Researcher: The nanobody covers a largely hydrophobic helix, with neighbouring strands and loops, on a DUF3846 domain-containing protein from Streptomyces.

The target sequence is: MHALRIDPDATVTDLNLPAPDAHSAIQEHVGSDAVDQAVYHRRAVLLIHGSGLKLGLPQNLAAWALASAWRGMPLYPLAGPIVITGRTTSGDMAALDNDLA

The starting nanobody is: EVQLVESGGGLVQPGGSLRLSCAASRFAISKASMYWVRQAPGKGLEWVSEIEPDSGSTKYPDSVKGRFTISRDNAKNTLYLQMNSLRPEDTAVYYCAALDFYYDEGGFVFKFYRGQGTLVTVSS

The predicted pose of the binder on its target:
């Protein structure tokens, strides 16, 4: 399952997450058992450290800028490594599409 | 390689004004969302201004609205932040940042750039 990892230093890494269950791999990449989901594009899901701001993890300005652009207005701060996956019309996690618009 | 270089920071008294510049190279600022963000000592990053590509629409948080103005000169490929009525709480390192993203045959392409920052100190 194709996904992107965005690190606080703005490094972007292509991921191939194991299907059918990517949750454990996402937890490992994000660095938390508690992962929040955020949706600001109909075909994408941001997967975010649930306590990253509280724990003082490095802020992720690159992921923040992307999510803010998708939302059309500035977001709250994001912290730590962030994973982006695709999203089906039913709302399920999916491979990130090549033609995200 | 793309570079964003901030300048114009310094020491200024409360109530004063300052204009920051961000010169971009190998990157057209007219095509990207451009931002000013700041980091006060011991604090996290705070967004303080955005200018959209094409439309030139600008956005500000309440903490700076009416006092700060973002603008750009596409011919000089330079972004500006005019800061008026400065307060001690505006003391921070100010960063210029750019977001560019698009879709091609290879999929989603995402580029994010940030400068090294310029220090603004507002103090008596």
């Amino acid at each position: 399952m194709h996904a992107l990892r965005i690190d606080p230093d703005a490094t972007v890494t292509d991921l191939n997450l194991p299907a059918p269950d990517a949750h454990s791999a996402i937890q490992e990449h994000v660095g938390s058992d508690a992962v929040d989901q955020a949706v600001y594009h109909r075909r994408a899901v941001l997967l975010i450290h649930g306590s990253g701001l509280k724990l003082g993890l490095p802020q992720n300005l690159a992921a923040w800028a992307l999510a803010s652009a998708w939302r059309g207005m500035p977001l709250y701060p994001l912290a730590g490594p962030i994973v982006i996956t695709g999203r089906t019309t039913s709302g399920d996690m999916a491979a990130l599409d090549n033609d995200l618009a | 390689e793309v570079q964003l270089v901030e300048s114009g920071g310094g020491l200024v008294q409360p109530g004063g004004s300052l204009r920051l510049s961000c010169a971009a190279s190998r990157f057209a600022i007219s095509k990207a969302s451009m931002y000013w963000v700041r980091q006060a000592p011991g604090k996290g990053l705070e967004w303080v201004s955005e200018i959209e590509p094409d439309s030139g629409s600008t956005k500000y948080p309440d903490s700076v609205k009416g006092r700060f103005t973002i603008s750009r000169d596409n011919a000089k490929n330079t972004l500006y932040l005019q800061m008026n009525s400065l307060r001690p709480e505006d003391t921070a390192v100010y960063y210029c940042a750019a977001l560019d993203f698009y879709y091609d045959e290879g999929g989603f392409v995402f580029k994010f750039y940030r400068g090294q920052g310029t220090l603004v100190t507002v103090s008596s």

How are its variants judged?

Modeller: Each is ranked against the reference, the best design so far, on which it is built. All structures and outcomes come from computation, and none from an assay.

Researcher: Binder Leu99, in CDR3, rests against Ala65 and Leu66 of the target helix. How does the L99Y variant compare with the reference in affinity?

Modeller: It is predicted to fall short. No reliable binding arrangement emerges, so I can only infer that tyrosine is too bulky for the space leucine fills.

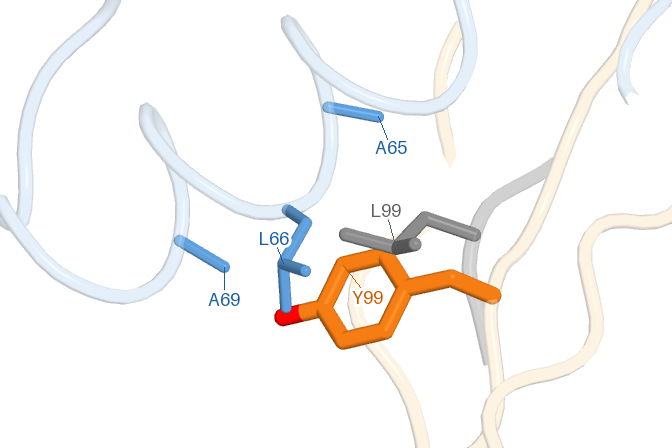
L99Y is shown with target Ala65, Leu66 and Ala69, the old side chain in gray, the new in orange and target residues in blue. The close-ups each come from a single predicted structure, whose polar contacts are dashed; the text follows the consensus of the predictions, so the two can differ.

Researcher: Binder Tyr35, in CDR1, contacts target Trp64 and Ala65. Should I expect Y35F to leave binding intact, or change it?

Modeller: Leave it intact, by the prediction. Phenylalanine meets the same residues, suggesting that the hydroxyl adds little. With no clear gain, the reference keeps tyrosine.

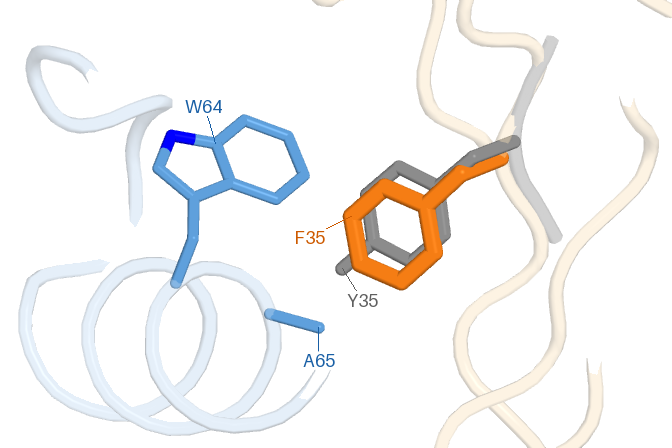
Y35F is shown beside target Trp64 and Ala65.

Researcher: In the binder, CDR2's Lys59 hydrogen-bonds to the backbone of target Gly72, and CDR3's Phe112 covers target Leu61, Ala62 and Ala65. Would K59L/F112E be affinity-maturing?

Modeller: No, it erodes predicted affinity, and the binder's placement becomes uncertain. Leucine's side chain cannot hydrogen-bond, and glutamate brings charge to a nonpolar patch, so either replacement could be responsible.

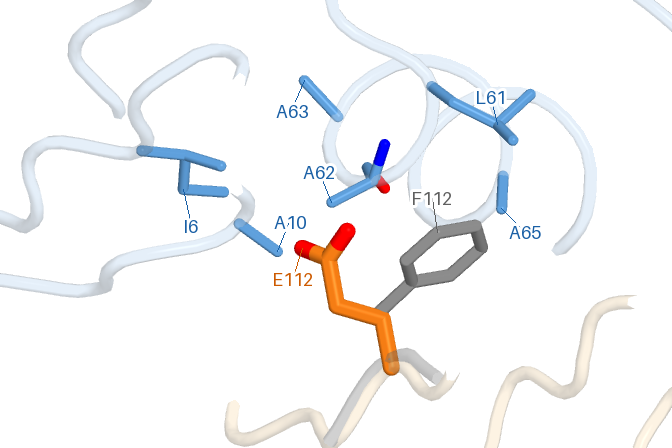
F112E is overlaid on the earlier design's pose, near target Leu61, Ala62 and Ala65.

Researcher: Binder Tyr103 lies against target Asp99, Leu100 and Ala101, hydrogen-bonding to the Leu100 backbone. Also in CDR3, Phe110 touches target Ile6, Val12, Ala62 and Leu66. How does Y103L/F110V compare with the reference?

Modeller: Its computed binding falls short, with no dependable structure to inspect. Smaller aliphatic side chains probably cover less surface than the rings, though their effects cannot be separated.

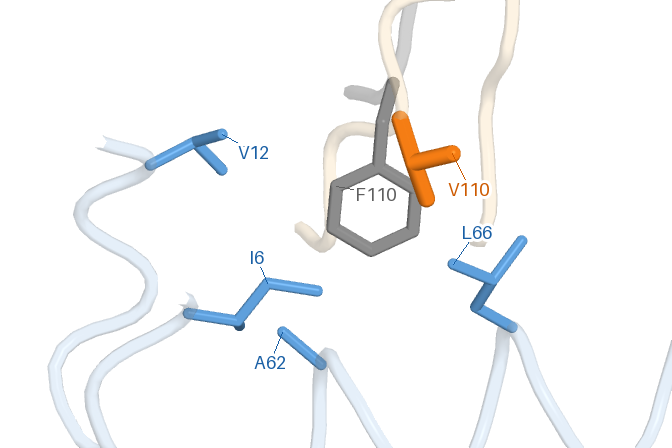
F110V is overlaid on the earlier design's pose, among target Ile6, Val12, Ala62 and Leu66.

Researcher: Back at binder Tyr35, against target Trp64 and Ala65, would Y35S preserve binding or change it?

Modeller: Change it for the worse, in the prediction, which no longer settles on a binding mode. Since phenylalanine is tolerated and serine is not, the ring appears to be what matters.

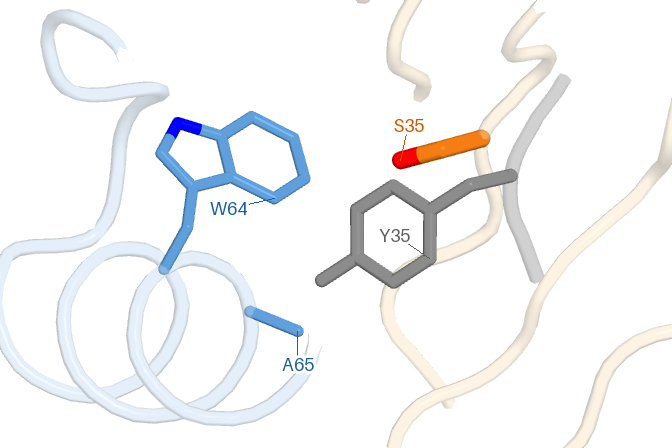
Y35S is shown with target Trp64 and Ala65.

Researcher: Binder Ser33, in CDR1, makes no consistent contact with the target. Would S33Y mature affinity?

Modeller: Yes, predicted affinity rises greatly, and this variant becomes the reference. Tyr33 reaches target Ala69. Elsewhere, binder Glu50 gains contact with target Pro74, binder Lys59 with target Met73, and binder Phe101 with target Ala101. The ring probably fills a gap over the helix that serine cannot span, helping its neighbours settle.

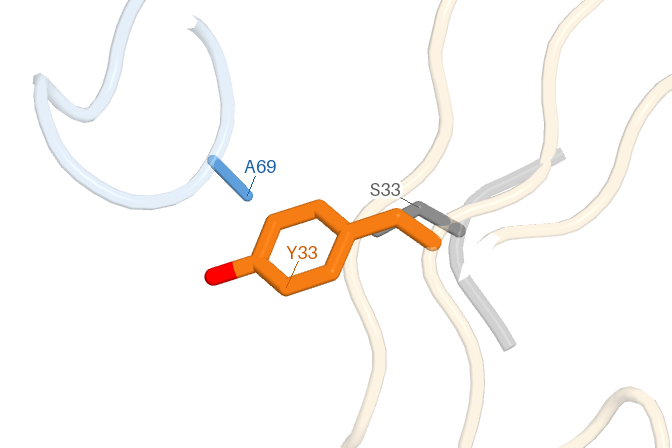
S33Y is shown beside target Ala69.

Researcher: Binder Lys59 now lies along the target's loop residues Met73 and Pro74. How does K59F measure up to the reference?

Modeller: It is predicted to bind less well. Phenylalanine keeps both partners, while binder Tyr35 gains a hydrogen bond to the target's Ala65 backbone and binder Phe101 loses target Ala101. These contacts do not clearly explain the decline.

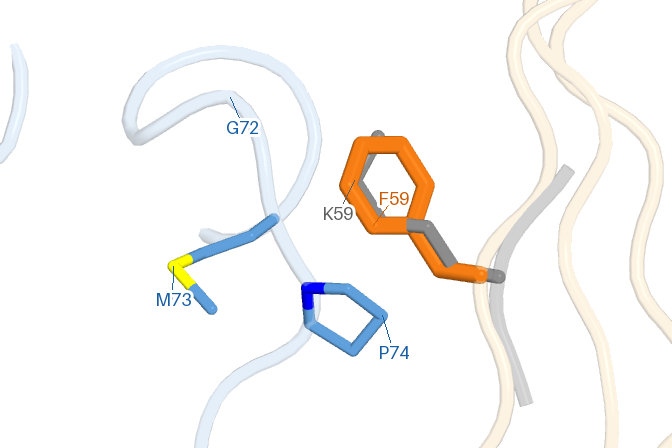
K59F is shown with target Gly72, Met73 and Pro74.

Researcher: Binder Leu99 still meets target Ala65 and Leu66, while binder Tyr103 only grazes target Leu100. Should L99Y/Y103F leave binding intact?

Modeller: No, expect it to be much worse, with no trustworthy placement of the binder. Crowding by Tyr99 is the likelier cause, since L99Y alone also hurts the starting design, but losing the Tyr103 hydroxyl may contribute.

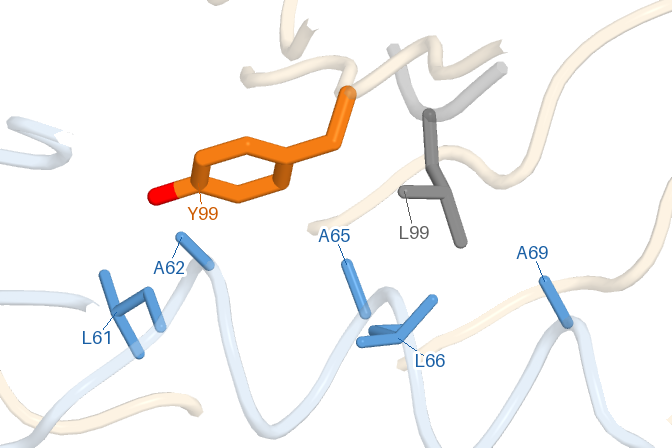
L99Y is shown among target Leu61, Ala62, Ala65, Leu66 and Ala69.

Researcher: Binder Phe101, in CDR3, contacts target Leu66, Ala69, Trp70 and Ala101. Would F101I count as affinity-maturing?

Modeller: Yes, it improves modelled affinity and is carried forward. Ile101 touches only target Trp70, but binder Tyr103 now lies against that tryptophan and hydrogen-bonds to it. Binder Phe108 trades target Leu4 for Leu96, while binder Tyr35 and Phe110 lose target Ala65 and Ala62, respectively. The smaller side chain may let CDR3 sit more comfortably, so a residue's own contacts can be a poor guide to its worth.

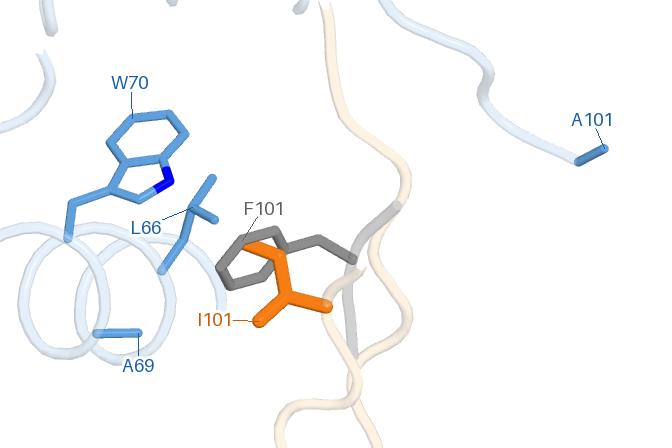
F101I is shown with target Leu66, Ala69, Trp70 and Ala101.

Researcher: Further along CDR3, Gly107 brushes target Asp97, and Val109 skims target Asp99 and Ala101. How does G107T/V109S compare with the reference?

Modeller: It is predicted to outperform the reference, and takes its place. Thr107 lightly touches target Asn98, and Ser109 has no lasting contact. Between them, binder Phe108 gains a backbone-to-backbone hydrogen bond with Asn98 and leaves target Leu96. Binder Tyr35 regains target Ala65, while binder Tyr103 stops resting on target Trp70. The pair may shape the loop for backbone pairing, though neither replacement can be credited alone.

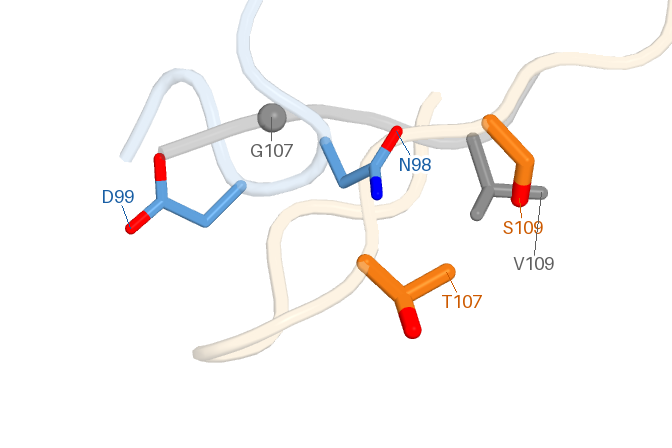
G107T/V109S is shown near target Asn98 and Asp99, with the old binder overlaid on the new pose.

Researcher: With binder Thr107 just reaching target Asn98, should I expect T107R to leave binding intact, or change it?

Modeller: Expect a change for the worse. Arginine reaches target His2, and contacts form elsewhere, including binder Phe108 with target Leu4. However, binder Leu45, Glu50 and Lys59 lose their close fit with target Gln59, Pro74 and Met73, respectively. The long side chain may shift the binder at the expense of those contacts.

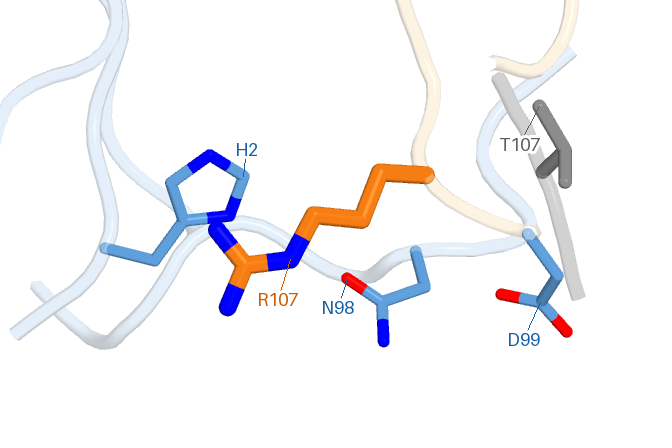
T107R is shown with target His2, Asn98 and Asp99.

Researcher: Would T107Y, replacing the same threonine near target Asn98, mature affinity?

Modeller: No, it sharply erodes predicted affinity. Tyrosine also reaches target His2, and binder Phe108 again meets target Leu4, but binder Glu50 and Lys59 both lose target Pro74. Two chemically different large residues behave similarly, which suggests that bulk here disturbs the wider interface.

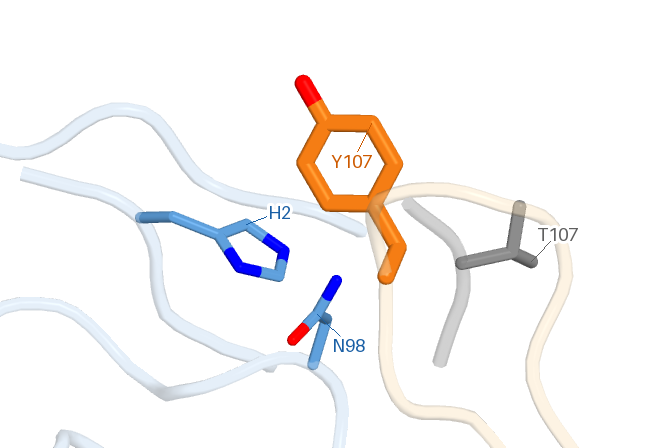
T107Y is shown near target His2 and Asn98, with the old binder overlaid on the new pose.

Researcher: Binder Leu99 now sits against target Ala65. How does L99D compare with the reference?

Modeller: It falls far short in predicted affinity, and its binding geometry is unresolved. Burying a carboxylate against a nonpolar helix face would strip away its water without supplying a partner, a likely reason for the loss.

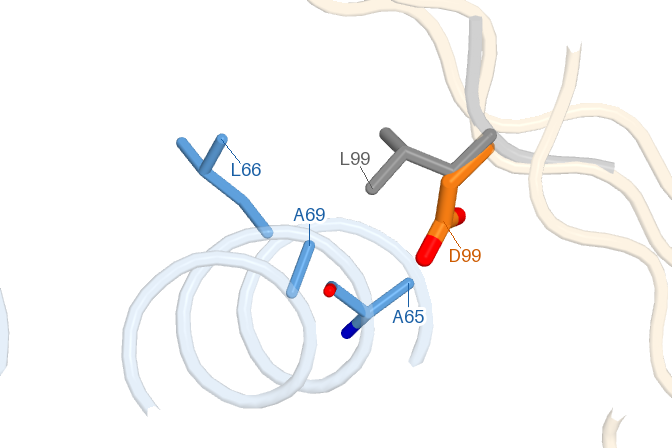
L99D is overlaid on the earlier design's pose, beside target Ala65, Leu66 and Ala69.

Researcher: Binder Lys59 contacts target Met73 and Pro74. Does K59R change binding or leave it intact?

Modeller: It leaves computed binding about the same, so lysine stays. Arginine keeps both contacts and adds a hydrogen bond to the target's Gly72 backbone, without evident benefit. Given the phenylalanine result, a flexible, positively charged side chain seems to suit this loop.

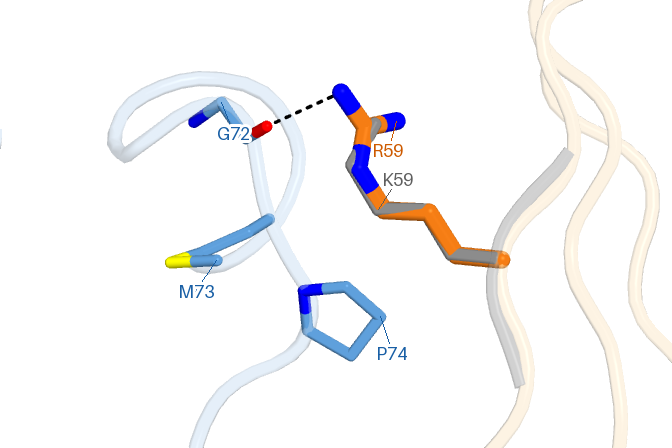
K59R is shown with target Gly72, Met73 and Pro74.

Researcher: Binder Leu99 touches target Ala65, and binder Phe112 spans target Leu61, Ala62 and Ala65. Is L99V/F112I an affinity-maturing change?

Modeller: No, predicted affinity drops steeply, and the binder cannot be placed reliably. Both replacements are hydrophobic, but they are smaller and branch near the backbone, so they may fit the helix poorly. Either or both could be at fault.

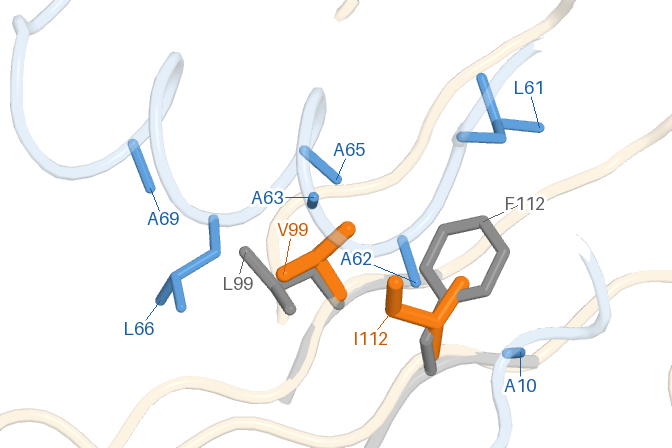
L99V/F112I is overlaid on the earlier design's pose, near target Leu61, Ala62, Ala65 and Leu66.

Researcher: Binder Phe110 bridges the target's strand residues Ile6 and Val12 and its helical Leu66, while binder Phe112 covers target Leu61, Ala62 and Ala65. How does F110I/F112I compare with the reference?

Modeller: Its modelled binding is far weaker. Ile110 keeps target Ile6 and Leu66 but loses Val12, and Ile112 trades target Ala65 for Ala10. The backbone bond between binder Phe108 and target Asn98 also disappears. Hydrophobicity alone seems insufficient, and at least one position probably needs the reach of a ring.

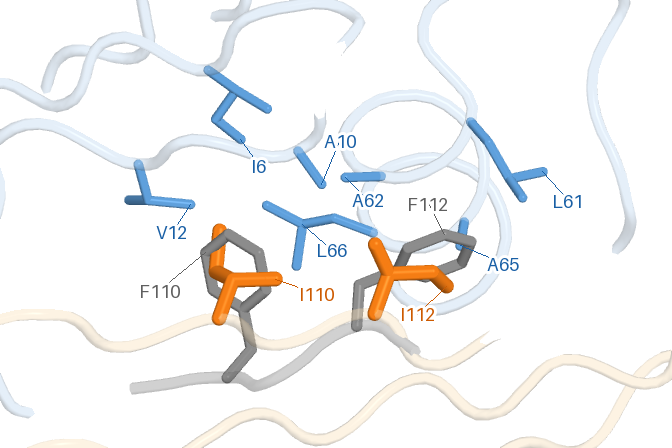
F110I/F112I is shown among target Ile6, Ala10, Val12, Leu61, Ala62, Ala65 and Leu66.

Researcher: Which design ranks highest overall?

Modeller: The S33Y/F101I/G107T/V109S variant, which has a confidently modelled interface and is predicted to bind far better than the start.

Its sequence is: EVQLVESGGGLVQPGGSLRLSCAASRFAISKAYMYWVRQAPGKGLEWVSEIEPDSGSTKYPDSVKGRFTISRDNAKNTLYLQMNSLRPEDTAVYYCAALDIYYDEGTFSFKFYRGQGTLVTVSS

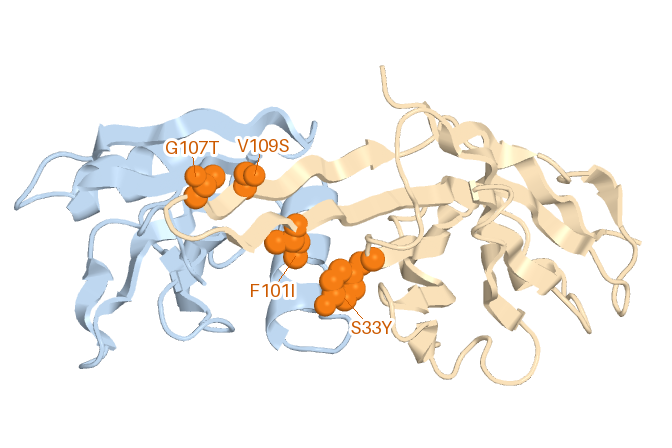
The whole final complex is shown with the target pale blue, the binder pale orange and side chains that differ from the start as orange spheres.

Researcher: What does this target want from a binder?

Modeller: The predictions favor a closely fitted hydrophobic cover for its helix and adjacent strands. On the binder, that means tyrosine at 33 to reach target Ala69, an aromatic ring at 35, leucine at 99, and phenylalanines at 110 and 112, although those last two are only tested in combinations. Framework Val37, Leu45 and Trp47, never varied, complete the cover around target Leu61 and Trp64.

Around that core, they favor lysine or arginine at binder position 59, isoleucine over phenylalanine at 101, and Thr107 together with Ser109, in a loop where binder Phe108 pairs its backbone with target Asn98. They argue against charge or smaller side chains in the core, tyrosine at 99, phenylalanine at 59, and bulky residues at 107.